# Designing a nanobody against GreA

The target is GreA, a transcription elongation factor from Candidatus Hepatoplasma crinochetorum. The site is mostly helical, with exposed hydrophobic side chains set among charged and polar ones.

Target sequence: MNKKREDLNVGKDMTGEKILLTKSGYEDKKNRLKELVNIIRPQILKELKAAREQGDLSENADYDTAKNKQAKIESEIFELEDILSKVKIVDIKKSNNIQLGSIVEYQKKGERGNRKVQIVGSIEANSLLNLPQIGNDSPFAKSLLNHKKGDVVTVITPIGNYEIKIISVKN

Starting nanobody: EVQLVESGGGLVQAGGSLRLFCAASGFTVSKRTIAWLRQAPGKRREWVALISFFGGTSYADSVKDRFTISRDNAKNTVSLQMNSLKPEDTAIYFCARGAGGGSLLWGQGTQVTVSS

In silico complex, binder last:
């Protein structure tokens, strides 16, 4: 009677799809959320209270700065809570096939030398790293998934198709 | 009993405007961080705009400078002014509040359809 169960969760994700993360990816998001909620949010609240006490002025620069910081932190918390509510943890299976988490070495047909990428969850993608992290929902990654060492894979792009050979897979 | 009820959706031509409202009961909007999220068919739900309990605002890059979130404490409502609407803004819009424990609470949503 005193604390009501929330009945407002009626806006289901219309696709019903889960966000795929490895166990380590999930723990990283969970730990970041804990840091934001338990450490950063309380620090920002102290900053806001201190800035508010400095003045009766509506244009207090310290207060405005703290409000902006707080809004950004709250937006990150909202995003992490939404992501974590939809996560499916994908186990790394003992397999020679390319899967979420795989490090793939490949050679583009007609090129000398090999390239490496890591297949990650779409929210973890970062192609600017020395070992580029490619989202599992990208066209490139979709072409590679479930293939294994030795396979020749056709990658389709807007400017034409090309073939790659899978040189190694590290799971 | 905690409730969030969205309203103000409808059909509008590209370039037009709509104002959405989120009426809250069972809690005070000025004491909570309130956000707008949206979900288009076949897409994941995405964050749109947020107003913090101290009144700071934050926006997704895709709607920045076109959408404005505001709060009316007397009516216990949060609103989203949407200007320069594009077909890609077509979605069900939800207002949401954090429930604690890593979850969000939101209402039924209101449909916004932007025709070209």

All structures and binding outcomes here come from computer predictions, not measurements. Numbering runs sequentially along each chain and follows no antibody scheme. Each trial makes substitutions in the best binder so far, called the parent, which is replaced only when a variant outperforms it.

## CDR2 and CDR3 along the helical face

Problem: What does T57I+S58Y+L104P do to the starting design?

Solution: It is predicted to leave binding about the same, so the parent stays. Binder Tyr58 extends serine's contact with target Ala71 to Lys72 and Ser75, and binder Ile57 makes a backbone hydrogen bond to target Asn68. Proline, however, gives up leucine's packing against target Phe78 and Asp82. Gains and losses may cancel.

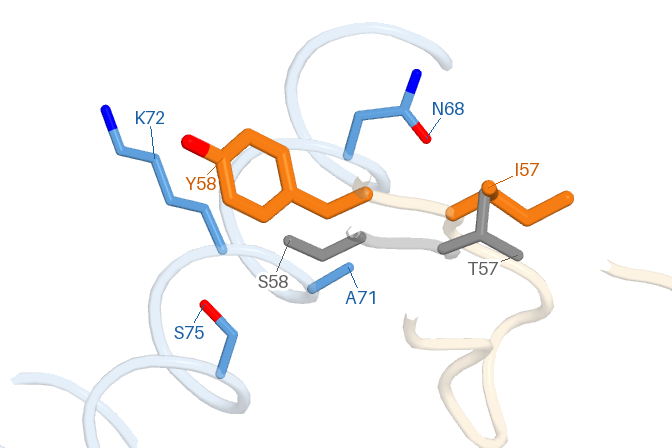
S58Y and T57I beside target Asn68, Ala71, Lys72 and Ser75, with old side chains gray, new ones orange and target residues blue. In every panel, a dashed line is a polar contact in that particular model; the discussion ignores those that don't recur across predictions.

Problem: How does G56Q+G98T+L104V+L105R fare?

Solution: It is predicted to impair binding. In the parent, Leu104 rests against target Phe78 and Asp82, while the other three positions only graze GreA. The shorter valine might weaken that packing, but the variant cannot be placed reliably, so the cause stays open.

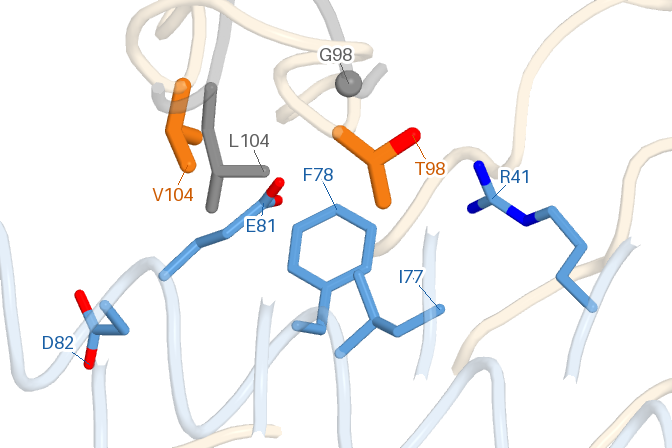
L104V and G98T near target Phe78, Glu81 and Asp82.

Problem: What follows from S58R+G98D+S103G?

Solution: The set is predicted to impair binding severely, and yields no dependable structure. Binder Ser58 lies against target Ala71, so an arginine there might be repelled by target Lys67 and Lys72. Its effect cannot be separated from the CDR3 changes.

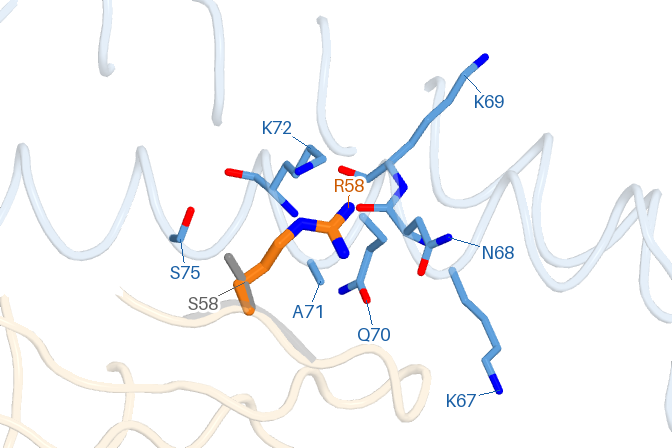
S58R laid onto the parent's pose, near target Lys67, Ala71 and Lys72.

Problem: How does L50Y+G98L+G102R compare with the parent?

Solution: This combination is predicted to impair binding. Binder Leu50 sits against target Glu74, Ser75 and Phe78, whereas both glycines are marginal. A rigid tyrosine ring may fit poorly there, though the variant's position is too uncertain to show it.

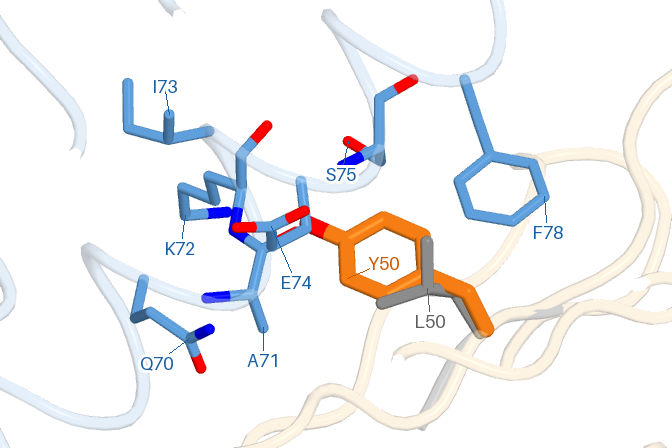
L50Y laid onto the parent's pose, near target Glu74, Ser75 and Phe78.

Problem: What is the effect of G56W+A96M+G98Y?

Solution: It is predicted to impair binding greatly. The parent's Gly56 skims target Lys67 and Ala71, and its Ala96 and Gly98 skim target Phe78. All three become much larger, so crowding is plausible, but no trustworthy model confirms it.

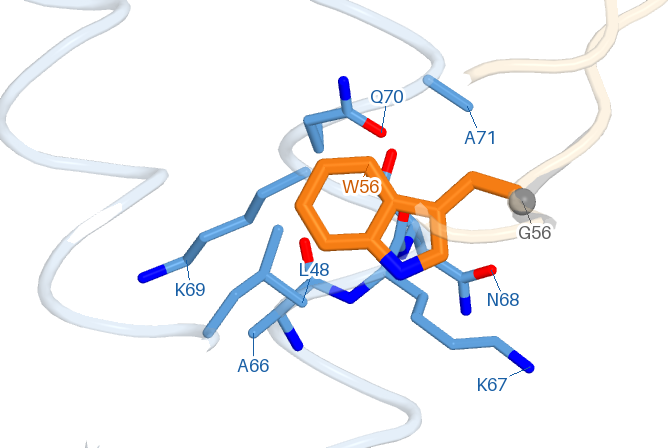
G56W laid onto the parent's pose, near target Lys67 and Ala71.

Problem: And what of G56S+R97N+S103A?

Solution: This too is predicted to impair binding, leaving the starting design as parent. The replaced residues make only faint contact and the variant has no clear placement, so contacts do not explain the result. Losing glycine's flexibility or arginine's charge could alter the loops.

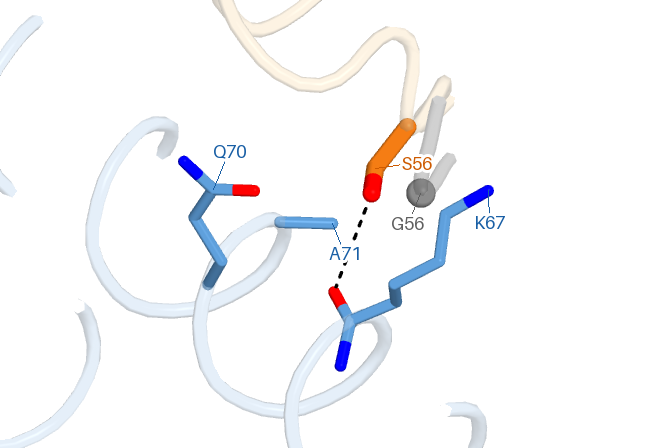
G56S beside target Lys67, Gln70 and Ala71.

## CDR2 and the surface around target Ala71

Problem: What happens with T28P+S52T+S58W+G100S?

Solution: It is predicted to improve binding and becomes the parent. Binder Thr52 keeps serine's hydrogen bond to target Gln70 and, with its extra methyl group, also packs against that residue, Ala71 and Glu74. The broad ring of binder Trp58 covers target Ser75 as well as Ala71. As the nanobody shifts, its Trp47 trades target Ser75 for Phe78, its Leu50 gains target Ala71, and its Phe54 gains target Arg52. Binder positions 28 and 100 make no lasting contact before or after, so the CDR2 pair seems the likelier cause.

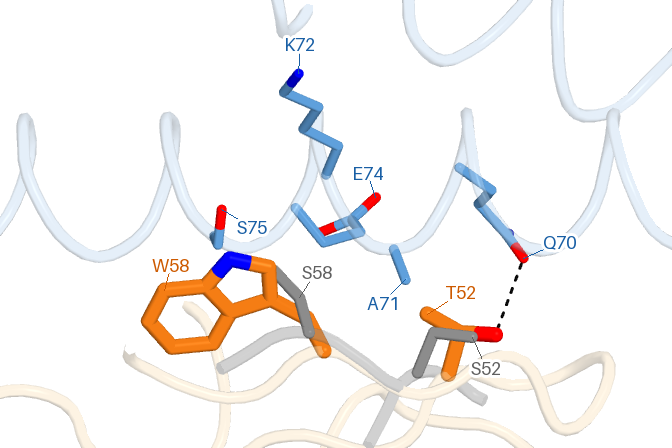
S52T and S58W against target Gln70, Ala71, Glu74 and Ser75.

Problem: How does this parent respond to T52V+F53L+F54D+R97K?

Solution: The substitutions are predicted to impair binding sharply, with no credible complex. Valine lacks the hydroxyl that binder Thr52 can offer target Gln70. Aspartate replaces a ring nestled among target Leu45, Leu48, Lys49, Arg52 and Lys67, and would probably suit the leucines poorly despite the positive charges nearby.

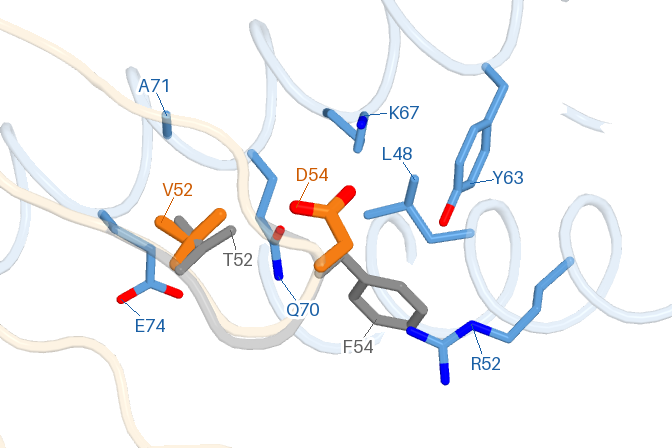
F54D and T52V laid onto the parent's pose, near target Leu48, Arg52 and Gln70.

Problem: What comes of L50V+L104G?

Solution: The pair is predicted to improve binding and is carried forward. Binder Val50 keeps leucine's contacts with target Ala71, Ser75 and Phe78 but drops Glu74, and binder position 104 lets go of target Phe78. Lost contacts do not by themselves explain a gain. The nanobody moves, so smaller side chains may let it settle more comfortably.

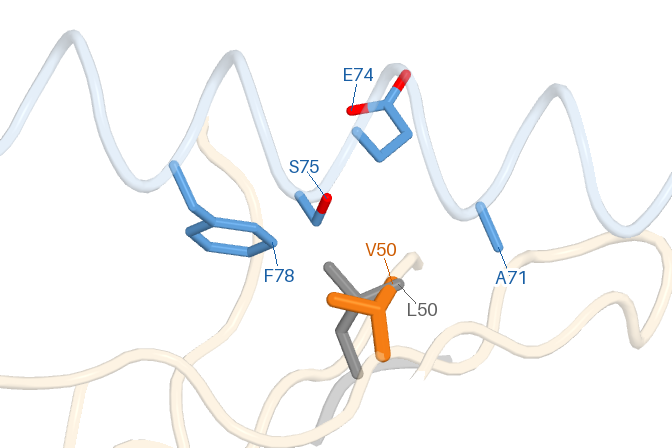
L50V facing target Ala71, Glu74, Ser75 and Phe78.

Problem: Where does T52L+L105F lead?

Solution: It is predicted to impair binding heavily, and the variant's placement is unresolved. Binder Leu105 has no regular partner on GreA, which casts suspicion on position 52. Leucine there is bulkier than threonine, and its side chain cannot hydrogen-bond to target Gln70.

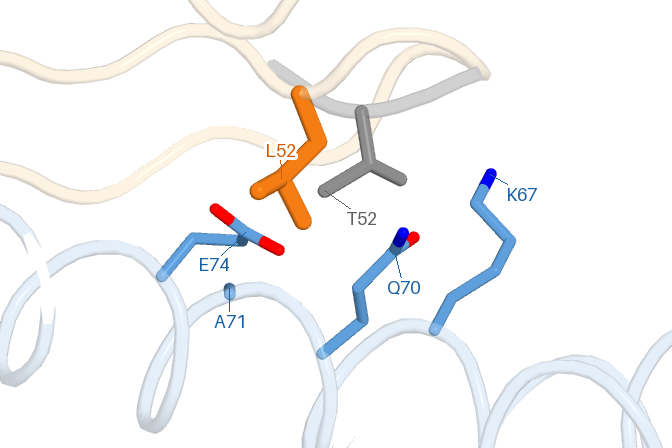
T52L beside target Gln70, Ala71 and Glu74.

## The CDRs at target Glu74 and Leu48

Problem: What does T33R+T57H+A99Y+S103W do?

Solution: It is predicted to impair binding severely. In the parent, Thr33 fits against target Glu74 and Phe78, and Thr57 has a backbone hydrogen bond to target Asn68. Arginine could in principle pair with the glutamate, but may be too long for the space. With four enlarged residues and no reliable structure, this remains a guess.

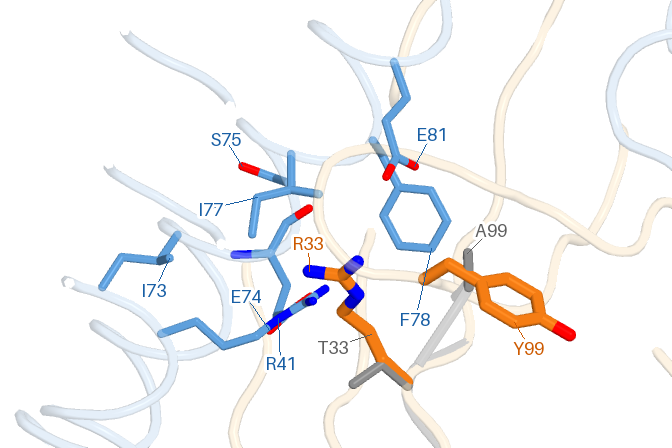
T33R and A99Y laid onto the parent's pose, near target Glu74, Phe78 and Glu81.

Problem: How does T33R+R97F turn out?

Solution: Again the change is predicted to impair binding greatly, leaving no convincing arrangement. Binder Arg97 only brushes target Phe78, while binder Thr33 lies firmly against it. The repeat adds to the case against arginine at 33, although Arg97 may matter for loop shape.

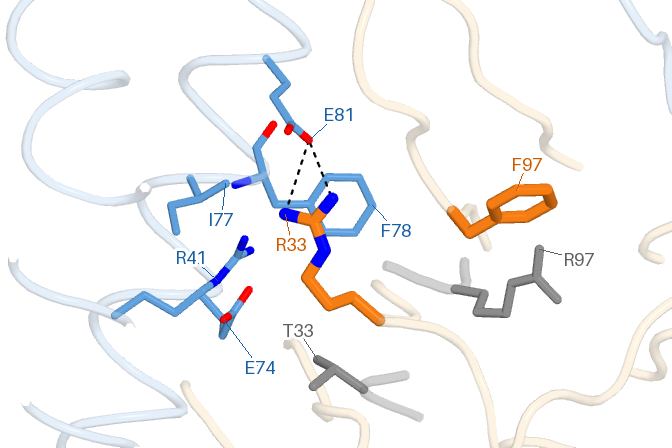
T33R and R97F near target Arg41, Glu74 and Phe78.

Problem: What results from V50M+F54I?

Solution: Together they are predicted to impair binding steeply. Methionine lengthens the side chain facing target Ala71, Ser75 and Phe78, and isoleucine removes the flat ring lying on target Leu45 and Leu48. Either could spoil the fit, and the model is too uncertain to say which.

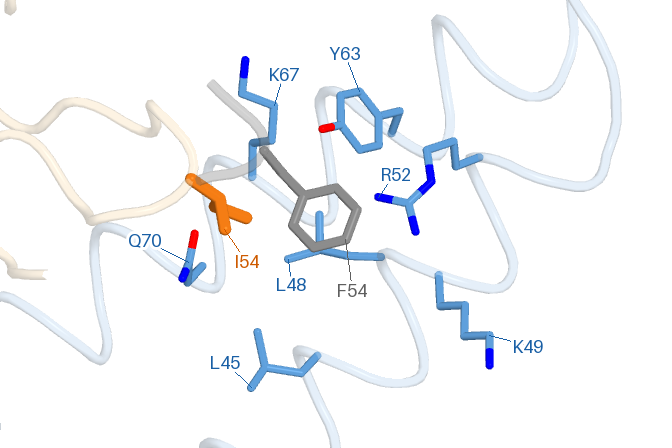
F54I among target Leu45, Leu48, Arg52 and Lys67.

Problem: What about F54Y+A96Y?

Solution: This pair is predicted to impair binding. Binder Tyr54 retains target Leu48, Arg52 and Lys67 but loses Leu45 and Lys49, perhaps because its hydroxyl suits the hydrophobic patch poorly. Binder Tyr96 presses on target Phe78, which alanine only grazes, yet the nanobody shifts, its Trp47 leaving target Asp82 as its Ile92 meets target Met14.

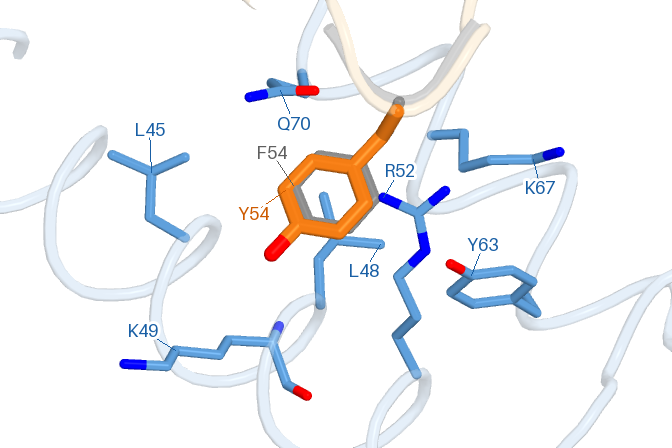
F54Y among target Leu45, Leu48, Lys49 and Arg52.

Problem: How does T52H+F54Y+G56Y+R97H fare?

Solution: It is predicted to impair binding drastically, and no well-defined complex emerges. Rings at binder positions 52 and 56 may crowd the target helix around Ala71 and disrupt the hydrogen bond to target Gln70. The other two substitutions could also contribute.

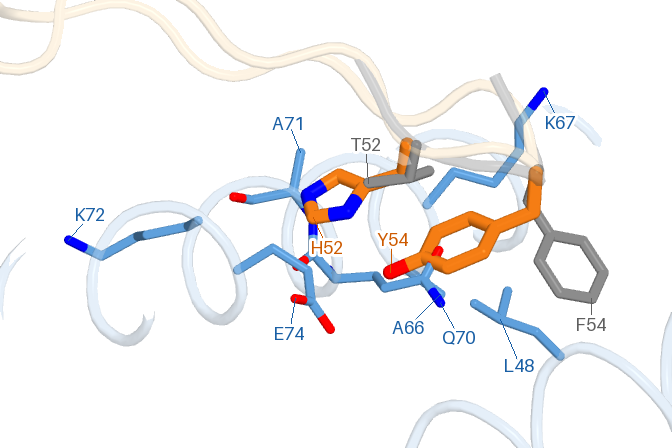
F54Y and T52H laid onto the parent's pose, near target Leu48, Gln70 and Ala71.

Problem: What is the outcome of T33K+W58Y?

Solution: The pair is predicted to impair binding strongly, with the variant's position left in doubt. In the first trial, binder Tyr58 reaches target Ala71, Lys72 and Ser75, just as tryptophan does in this parent. Lysine is therefore the likelier culprit, replacing compact threonine against target Glu74 and Phe78.

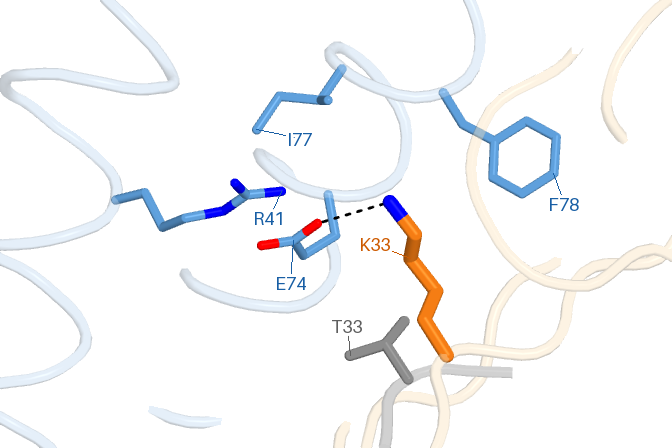
T33K near target Arg41, Glu74 and Phe78.

## CDR3 and the surface around target Phe78

Problem: What does A35L+T57Y+G104I bring?

Solution: Predicted binding is essentially unchanged, and the parent is retained. Unlike glycine, binder Ile104 reaches target Phe78, Glu81 and Asp82. Binder Leu35 still meets target Phe78, and binder Tyr57 preserves the backbone bond to target Asn68. The nanobody repositions and gains packing elsewhere, but its Thr33 leaves target Glu74 and Phe78, and its Arg45 loses a salt bridge to target Asp82. The trade appears even.

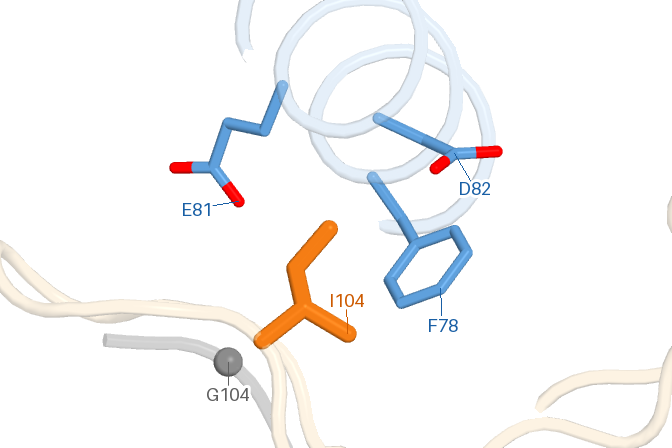
G104I near target Phe78, Glu81 and Asp82, with the parent laid onto the variant's pose.

Problem: What happens with F53I+G98D+S103Q?

Solution: It is predicted to improve binding, and all three substitutions are kept. Their contacts do not explain why: binder Ile53 loses a faint touch on target Arg52, binder Asp98 grazes target Phe78 as glycine does, and binder Gln103 has no stable partner. A shift that brings binder Trp106 onto target Asn9 may help. G98D also appears in the unfavorable third trial, so a poor combination does not condemn each member.

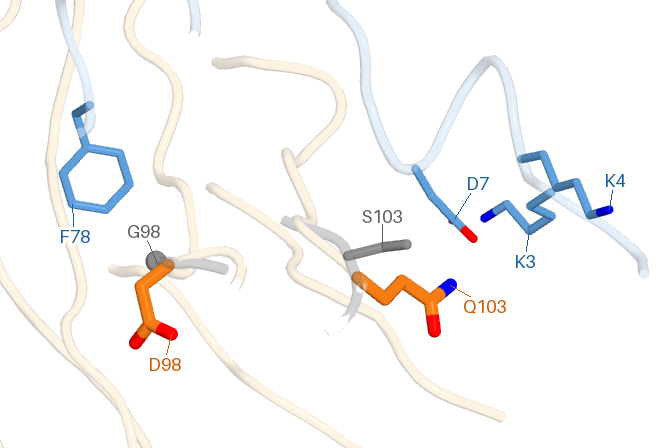
S103Q and G98D with target Lys3, Lys4, Asp7 and Phe78.

## The whole interface

The best design carries T28P+L50V+S52T+F53I+S58W+G98D+G100S+S103Q+L104G. Its modelled interface is confident, and it is predicted to bind far better than the start.

Final sequence: EVQLVESGGGLVQAGGSLRLFCAASGFPVSKRTIAWLRQAPGKRREWVAVITIFGGTWYADSVKDRFTISRDNAKNTVSLQMNSLKPEDTAIYFCARDASGGQGLWGQGTQVTVSS

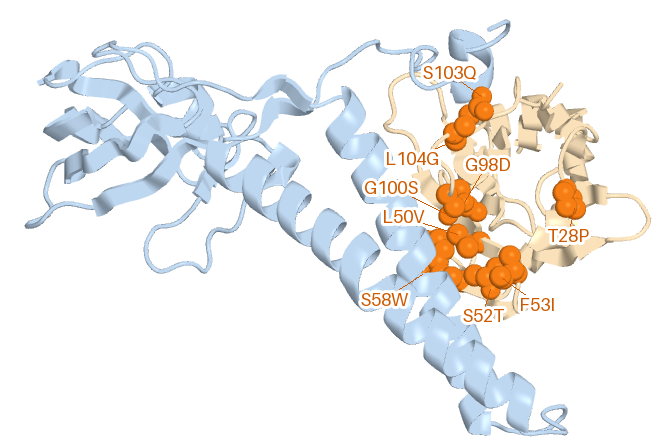
The final complex, with GreA pale blue, the binder pale orange and side chains that differ from the start as orange spheres.

The predictions favor a binder whose CDR2 fits closely along the target helix from Lys67 to Phe78. That means compact, hydrophobic Val50, small, hydroxyl-bearing Thr52 for target Gln70, and a broad aromatic at 58 over target Ala71, Lys72 and Ser75. Binder Phe54 supplies a nonpolar ring for target Leu45 and Leu48, while position 57 bonds through the backbone and accepts several side chains.

Around target Phe78, the favored binder keeps small Thr33 and aromatic Trp47, with Ala35 alongside. Its Arg45 forms salt bridges with target Asp13 and Asp82, and its Trp106 covers target Leu8 and Asn9. CDR3 needs little direct contact.

The predictions disfavor long, positively charged residues at binder position 33, tyrosine or methionine at 50, loss of the hydroxyl at 52, and replacement of Phe54, Gly56 or Arg97. Because every trial combines substitutions, each of these preferences is an inference from the pattern.